# Nanobody substitutions against a Christensenella DUF2007 protein

The target is a DUF2007 domain-containing protein from Christensenella.

Target sequence: MIPCRRQEILKTPSVQKFSEVKNFLASKQILCDYSIDYRCHTGKCGEMRHLYVRDADYTRACEALRVILGAG

Starting nanobody, numbered sequentially along the chain: QVQLVESGGGLVQAGGSLTLSCVASGRTDDIYSMGWFRQAPGKEREFVAAINLRSGSTNYADSVKGRFTISRDDAKNTVYLQMNSLKPEETAVYYCAASLNPDFPTIALFYDYWGQGTQVTVSS

Predicted complex (target, then binder):
């Protein structure tokens, strides 16, 4: 497998928003990868989800996302 | 982790001016952009203006360009929306929002933190 550089397309604490964007990009046949990390502030910790696309797909992904996925 | 509080809404006559304020508190160092959205009765929420807090770049909806100005005061963690030449169709609840993402400043989906909204009423 050839290592591919990736770019972050979304960072969000919201599982719902993460899933919506990931599913939308999949519907446009754009491969996604993700990571989850913990962010702590004043003793409180929460999950932060990061969604990535390949470098080669970044421009296409950005163009696709400019169409609003579901209102707020 | 981030709280947003709007103020400055009210009743104004058509052609008048109003300044909205939004104060951010909490973990504000993670915020890339702040913006304003509005929702009129029976309509969907729409983008009004946004400012990138890192670069200072601004974005405006076409319907408000030249009349509305978004600005910031970093010392107070506050963003302002100066609204001039107001029209009756701009009557709406105006919401302040904050995004952790550097891109997509006009897309509400990318804003994770929202204020309670402030009513702006423009009488004809």
């Amino acid at each position: 497998m050839i290592p591919c550089r990736r770019q972050e397309i979304l960072k969000t604490p919201s599982v719902q928003k993460f899933s919506e964007v990931k599913n939308f990009l999949a519907s446009k046949q754009i491969l996604c990868d993700y990571s989850i990390d913990y962010r702590c502030h004043t003793g409180k910790c929460g999950e932060m989800r990061h969604l990535y696309v390949r470098d080669a797909d970044y421009t296409r992904a950005c163009e696709a996302l400019r169409v609003i996925l579901g209102a707020g | 982790q981030v709280q947003l509080v709007e103020s400055g809404g009210g009743l104004v006559q058509a052609g008048g001016s109003l300044t909205l304020s939004c104060v951010a508190s909490g973990r504000t160092d993670d915020i890339y952009s702040m913006g304003w959205f509005r929702q009129a009765p029976g309509k969907e929420r729409e983008f009004v203006a946004a400012i990138n807090l890192r670069s200072g770049s601004t974005n405006y909806a076409d319907s408000v360009k030249g009349r509305f100005t978004i600005s910031r005061d970093d010392a107070k963690n506050t963003v302002y929306l100066q609204m001039n030449s107001l029209k009756p169709e701009e009557t709406a609840v105006y919401y302040c929002a904050a995004s952790l993402n550097p891109d997509f400043p006009t897309i509400a989906l990318f804003y994770d933190y929202w204020g309670q909204g402030t009513q702006v009423t423009v009488s004809s």

All structures and binding effects described here are predicted by computer, and none has been measured in a laboratory.

## The binder's CDR loops

Q: Step 1 makes F104M in the binder's CDR3. The starting design, which serves as the baseline, has no reliable docked position, so F104 has no known partners. What does methionine do here?

A: The variant is less likely to bind, by the model. Trading an aromatic ring for a flexible nonpolar chain leaves the binding position unsettled, and the baseline stays.

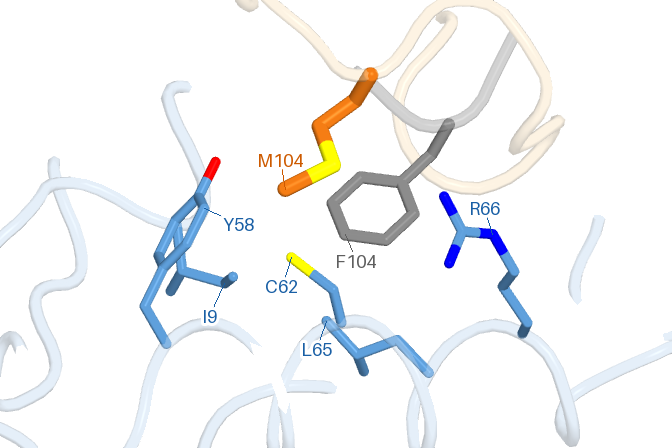
Binder substitution F104M near target Y58, C62, L65 and R66, with the old side chain in gray, the new one in orange and target residues in blue. Throughout, dashed lines are the polar contacts of just the one model drawn; some don't hold up in repeat predictions, and the text doesn't count them.

Q: Step 2 combines F104R with Y111F, both at CDR3 positions without established contacts. What comes of adding a positive charge and removing a hydroxyl?

A: The predicted effect is negative. The model still cannot place the binder with confidence, and neither substitution can be blamed individually.

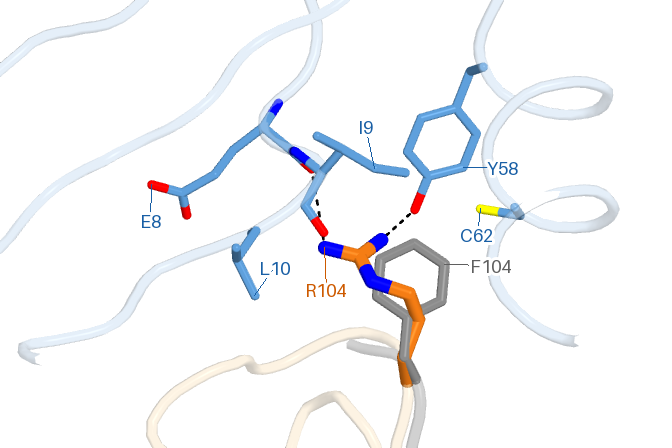
F104R near target I9, L10, Y58 and C62, with the old binder overlaid on the new pose.

Q: Step 3 replaces two CDR3 aromatics, again without known partners, through F104L and Y113L. How does a pair of leucines compare?

A: It is inferior by the score. No dependable interface appears, so there are no contacts to explain the decline.

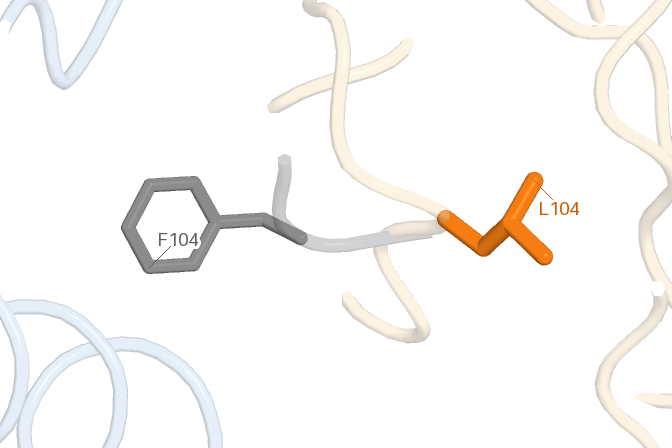
F104L, with the old binder overlaid on the new pose and no target residue close enough to draw.

Q: Step 4 removes an acid from CDR1 with D30A and adds one to CDR3 with F104E. Neither old residue has an assigned contact. What follows?

A: This variant is expected to be a weaker binder. Its placement remains uncertain, and the effects of the two charge changes cannot be separated.

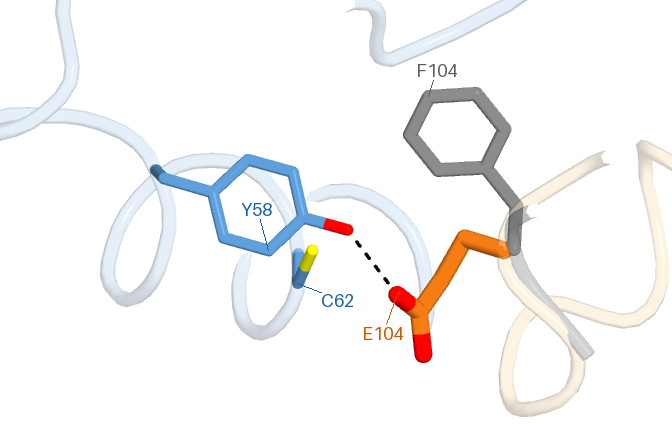
F104E near target Y58 and C62, with the old binder overlaid on the new pose.

Q: Step 5 tries N101H, exchanging a small CDR3 amide of unknown role for an imidazole ring. How does it fare?

A: By the model, it is less likely to bind. With no trustworthy complex before or after, the cause is unclear. The starting design remains the baseline.

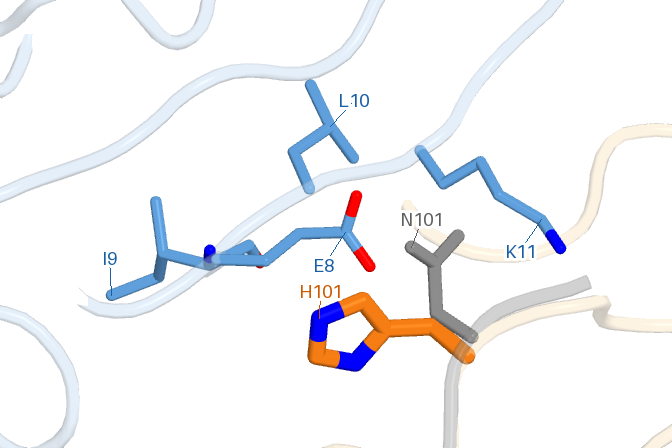
N101H beside target E8, I9, L10 and K11.

Q: Step 6 pairs L100Y with F104Q, replacing two nonpolar CDR3 residues that have no defined contacts. What happens when both side chains can form hydrogen bonds?

A: The predicted effect is strongly positive, and this design becomes the baseline. The binder now takes a definite position. Its Y100 rests against target K11, P13 and M48, while Q104 lies against target C62 and hydrogen-bonds to R66.

A tyrosine ring offers a broad face to proline, methionine and the carbon chain of lysine, and glutamine can accept a hydrogen bond from arginine. The two may hold CDR3 at separate patches, one around the target's strands and one on a helix, but their individual shares are unknown.

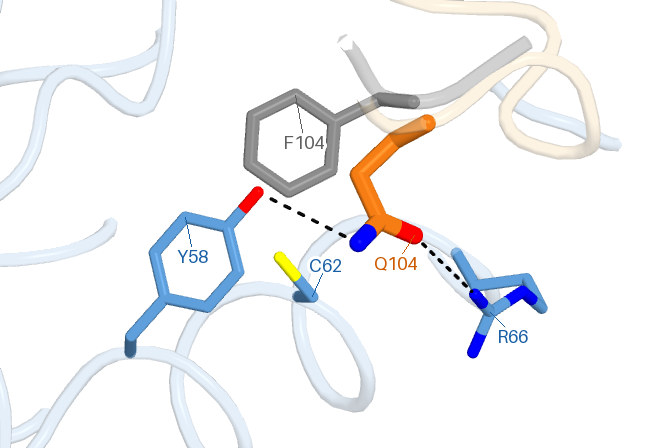
F104Q near target Y58, C62 and R66, with the old binder overlaid on the new pose.

## Around the target's P13, K17 and R66

Q: Step 7 makes R27N in CDR1 and Q104Y in CDR3. Binder R27 only grazes target H41, while Q104 contacts target C62 and R66. What is the result?

A: The variant is far inferior by the score, and its docking becomes unreliable. Tyrosine may be too bulky to stand in for glutamine against the helix, although the loss of the binder's arginine could also contribute.

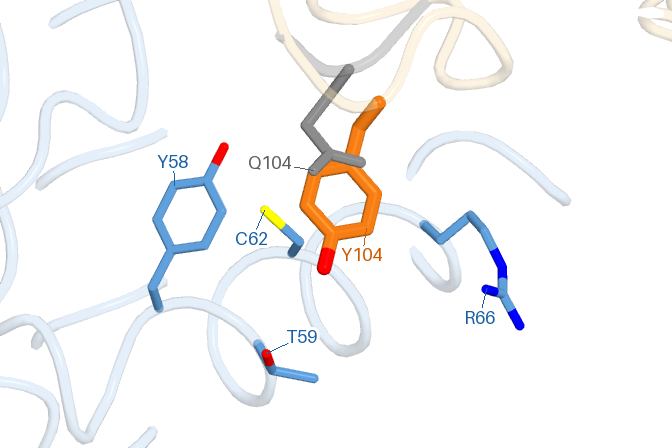
Q104Y near target Y58, T59, C62 and R66.

Q: Step 8 changes two CDR3 tyrosines with Y100R and Y113Q. Y100 covers target K11, P13 and M48, and Y113 brushes P13. How does the design respond?

A: It is expected to be a much weaker binder, with no settled position on the target. Arginine gives up the aromatic face and could bring a positive charge close to target K11. That is a plausible cost, but Y113Q may carry part of it.

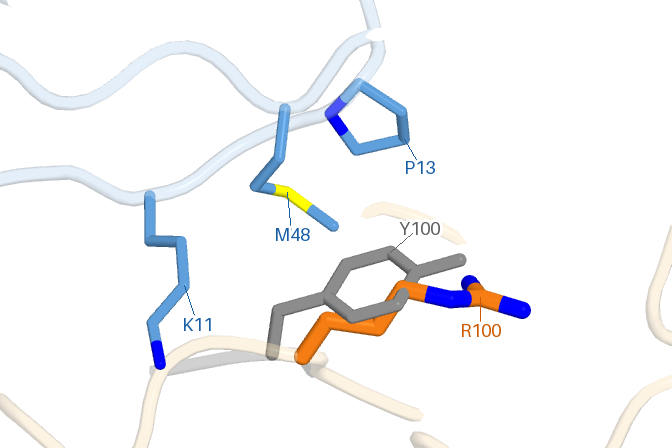
Y100R near target K11, P13 and M48, with the variant overlaid on the earlier design's pose.

Q: Step 9 makes Y113P alone, at the end of CDR3, where the tyrosine has only a light contact with target P13. What does proline do?

A: The predicted effect is strongly negative, and the model loses confidence in the complex. So small a contact hardly explains this. Proline restricts the backbone and lacks an amide hydrogen, so it may distort the base of the loop.

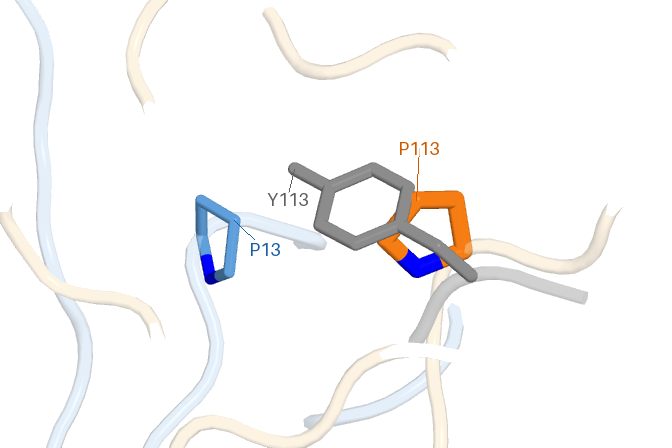
Y113P beside target P13.

Q: Step 10 combines L109M and D112F in CDR3. L109 sits against target V21 and L65, and its backbone hydrogen-bonds to target K17. D112 forms a salt bridge with that lysine and a hydrogen bond with target T12. What is the outcome?

A: The binder is much less likely to bind, by the model, and no clear interface remains. Methionine preserves nonpolar character, whereas phenylalanine can replace neither of the aspartate's polar bonds. D112F is therefore the likelier cause, though this step does not isolate it.

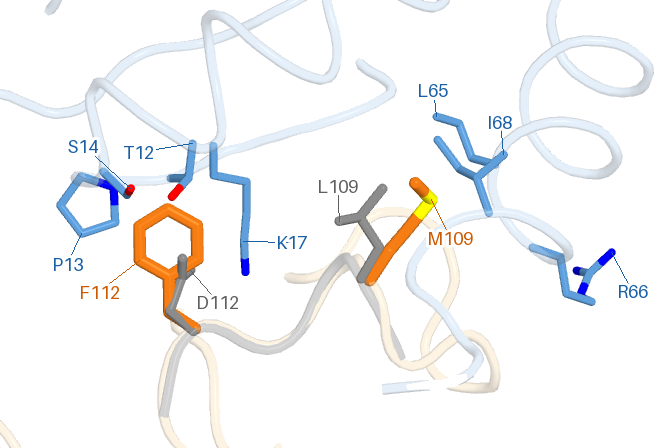
D112F and L109M near target T12, P13, K17, L65 and R66, with the variant overlaid on the earlier design's pose.

## The target's I9–K11 strand and Y58

Q: Step 11 makes N101S and D103T. Binder N101 lies along target L10 and K11 and hydrogen-bonds to the K11 backbone, while D103 just reaches target Y58. How do two small hydroxyl side chains perform?

A: The pair is inferior by the score. S101 keeps the bond to the K11 backbone but loses the packing. T103 gains contact with target I9 and a hydrogen bond to Y58, and binder P102 now meets target E8. These gains may not repay the looser fit at 101 or the lost charge at 103. The step 6 design remains the baseline.

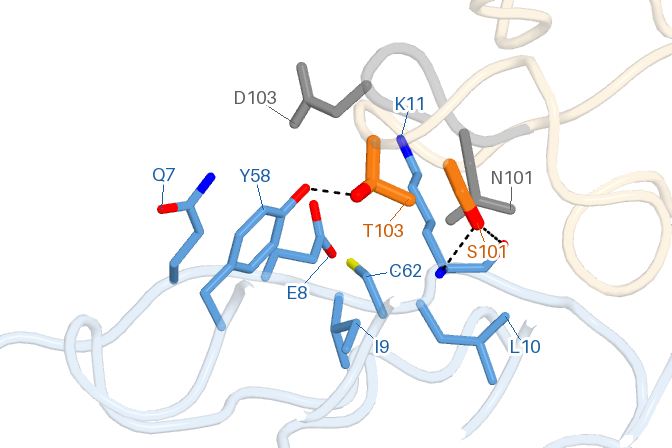
N101S and D103T near target E8, I9, L10, K11 and Y58.

Q: Step 12 tests D103V alone, replacing the aspartate at the edge of target Y58 with a branched nonpolar residue. What changes?

A: A weaker binder is expected. Valine also makes only glancing contact with Y58, but nearby binder N101 loses its packing on target L10 and K11, and its hydrogen bond moves from the backbone of K11 to that of I9. Position 103 may thus help set how the loop meets the strand.

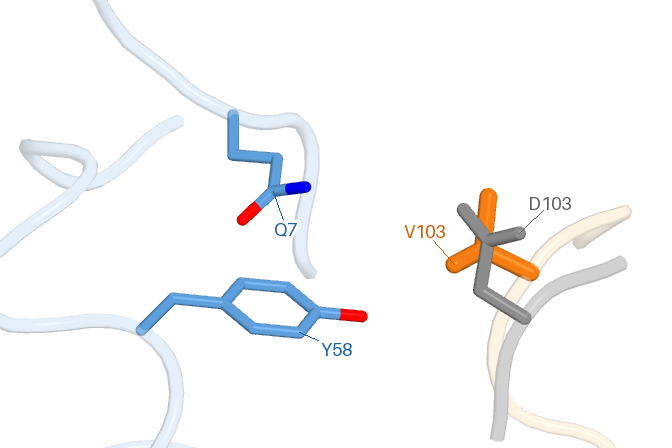
D103V near target Q7 and Y58.

Q: Step 13 makes N101Y, putting a large ring where asparagine fits against target L10 and K11 and bonds to the backbone. How does it compare?

A: It is far inferior by the score, and the binder can no longer be placed reliably. Tyrosine probably cannot reproduce a short-reach bond to the strand without pushing the loop away. Histidine and serine also appear in poorer variants, consistent with a preference for asparagine's size and amide group.

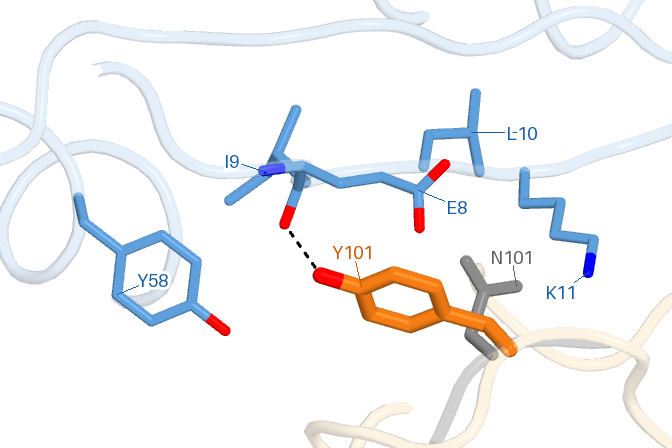
N101Y beside target I9, L10, K11 and Y58.

## The target's helices and their neighboring loops

Q: Step 14 makes L109F. The binder's leucine contacts target V21 and L65, with a backbone hydrogen bond to K17. What does a larger hydrophobic side chain do between these helices?

A: The predicted effect is positive, and the variant becomes the baseline. F109 keeps the backbone bond and presses against target K17, V21 and L69. The ring probably covers this nonpolar surface more fully.

The whole binder also shifts. Its R27 settles against target H41, D103 hydrogen-bonds to target Y58, and I107 moves from target C62 to L69. Binder Q104 and T106 both lose hydrogen bonds to target R66, so the outcome reflects a trade across the interface.

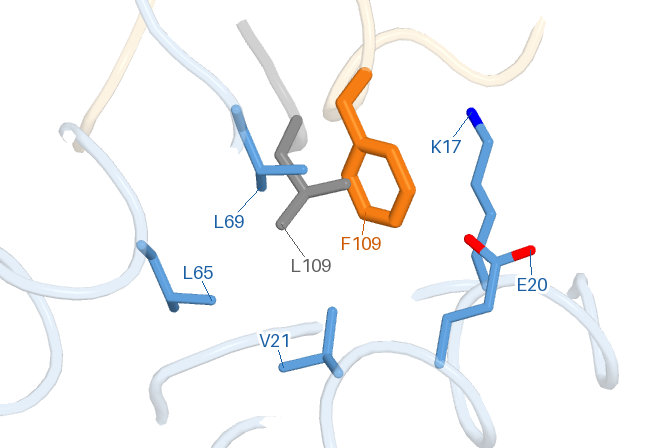
L109F among target K17, E20, V21, L65 and L69.

Q: Step 15 pairs Q104F with D112M. Binder Q104 now only skims target C62, L65 and R66. D112 bonds to target T12, rests on P13 and pairs with the charge of K17. What do two nonpolar replacements bring?

A: The design is expected to be a far weaker binder, and its position becomes uncertain. Methionine cannot supply the salt bridge, and phenylalanine restores the ring found at 104 in the starting design. Either or both could be responsible.

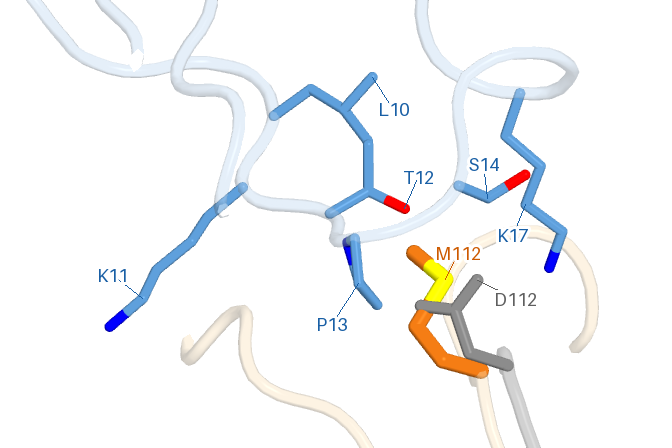
D112M near target K11, T12, P13, S14 and K17.

Q: Step 16 makes F109S, exchanging the ring that lies on target K17, V21 and L69 for a small polar group. What is the effect?

A: By the model, binding is much less likely, and no convincing complex forms. Serine could in principle keep the backbone hydrogen bond, so the lost nonpolar bulk is the probable cause. This fits the order at 109: phenylalanine, then leucine, then serine.

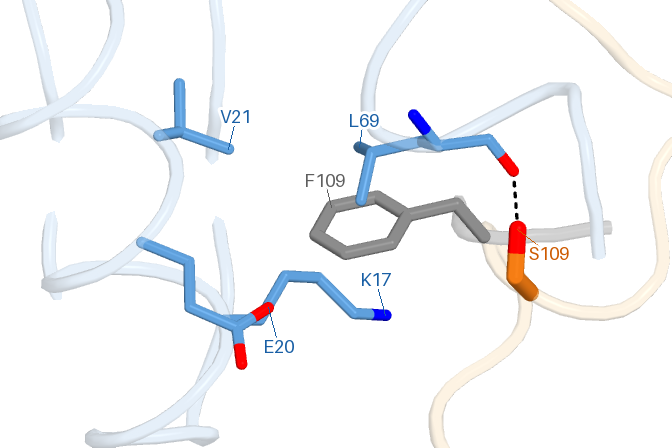
F109S near target K17, E20, V21 and L69.

Q: Step 17 makes Q104E, giving a negative charge to a residue in light contact with target C62, L65 and R66. How does it fare?

A: The variant is inferior by the score, even though E104 forms a salt bridge with target R66. The contacts do not explain this. One possibility is that removing water from the carboxylate costs more than the pairing returns.

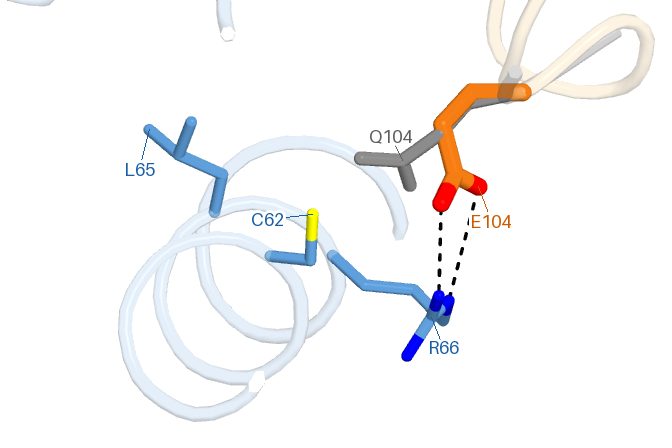
Q104E near target C62, L65 and R66.

Q: Step 18 makes D112S alone, at the aspartate that engages target T12, P13 and K17. What happens with a shorter side chain that is polar but neutral?

A: The predicted effect is strongly negative, with no dependable docking. Here the loss belongs to position 112 alone. Serine lacks the charge and reach to join T12 and K17, which suggests that the carboxylate matters and agrees with the variants carrying phenylalanine or methionine here. The step 14 design is still the baseline.

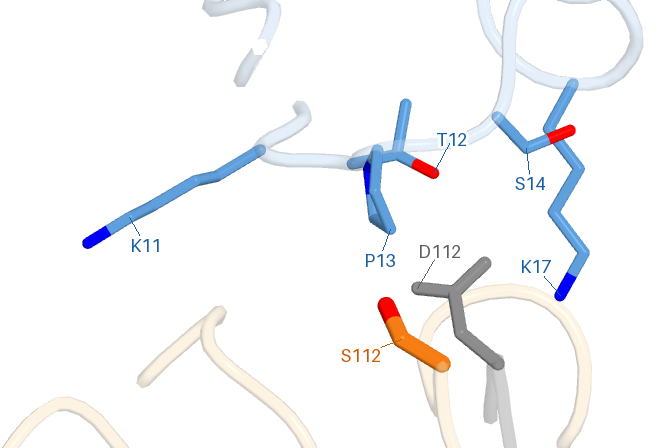
D112S near target T12, P13, S14 and K17.

Q: Step 19 makes T106D, at a CDR3 threonine that has no persistent target contact in the baseline. What does an acid do at this position?

A: The design is expected to be a much stronger binder and becomes the baseline. D106 forms a salt bridge with target R66, and its backbone hydrogen-bonds to the backbone of target G72. Framework residue F37 of the binder also comes to rest against G72.

The aspartate probably engages an arginine that lost binder partners in step 14, without giving up a useful contact. Since E104 reaches the same arginine with the opposite outcome, the placement of the charge appears to matter.

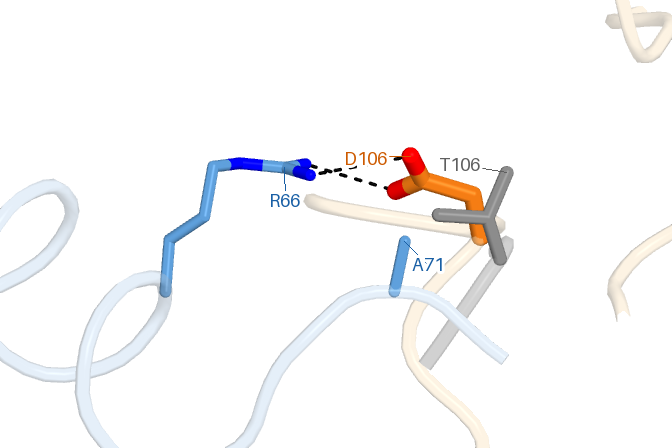
T106D near target R66 and A71.

## What this target wants from a binder

The best design overall carries L100Y, F104Q, T106D and L109F. It is far superior to the starting design by the score, and its interface is predicted with confidence.

Final nanobody sequence: QVQLVESGGGLVQAGGSLTLSCVASGRTDDIYSMGWFRQAPGKEREFVAAINLRSGSTNYADSVKGRFTISRDDAKNTVYLQMNSLKPEETAVYYCAASYNPDQPDIAFFYDYWGQGTQVTVSS

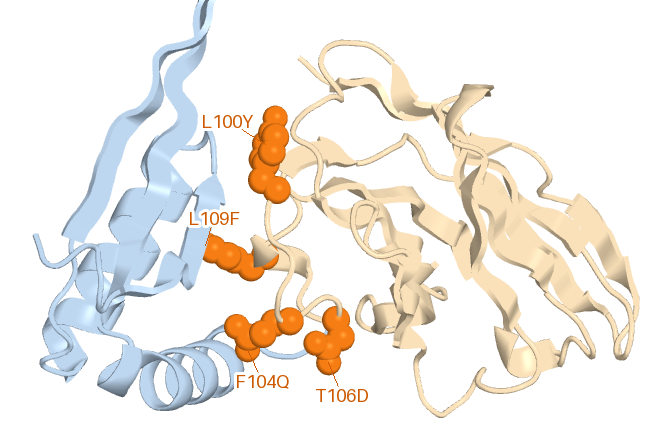
The whole final complex, with the target in pale blue, the binder in pale orange and side chains that differ from the start as orange spheres.

The predictions favor a CDR3 that spans the target's strand and helices. On the strand side, they favor tyrosine at binder position 100 over target K11, P13 and M48, and a compact asparagine at 101 bonded to the K11 backbone. On the helix side, they favor a large hydrophobic residue at 109, with phenylalanine the best tried, against target K17, V21 and L69. Binder I107 and F110 also cover L69, though neither is varied here.

Two binder aspartates meet the target's positive charges: D112 pairs with K17 and bonds to T12, while D106 pairs with R66. The model also prefers aspartate at 103, bonded to target Y58, and neutral glutamine at 104, beside target C62, although Y100 and Q104 are only ever introduced together. At the rim, binder D30 pairs with target R39, while binder R27 sits near the same positive charge, a possible repulsion.

The predictions argue against removing the charge at 112, a small polar residue at 109, a bulky ring at 101, valine at 103, glutamate at 104 and proline at 113. Arginine at 100 and aromatics at 104 also look unfavorable, but that evidence comes from paired substitutions.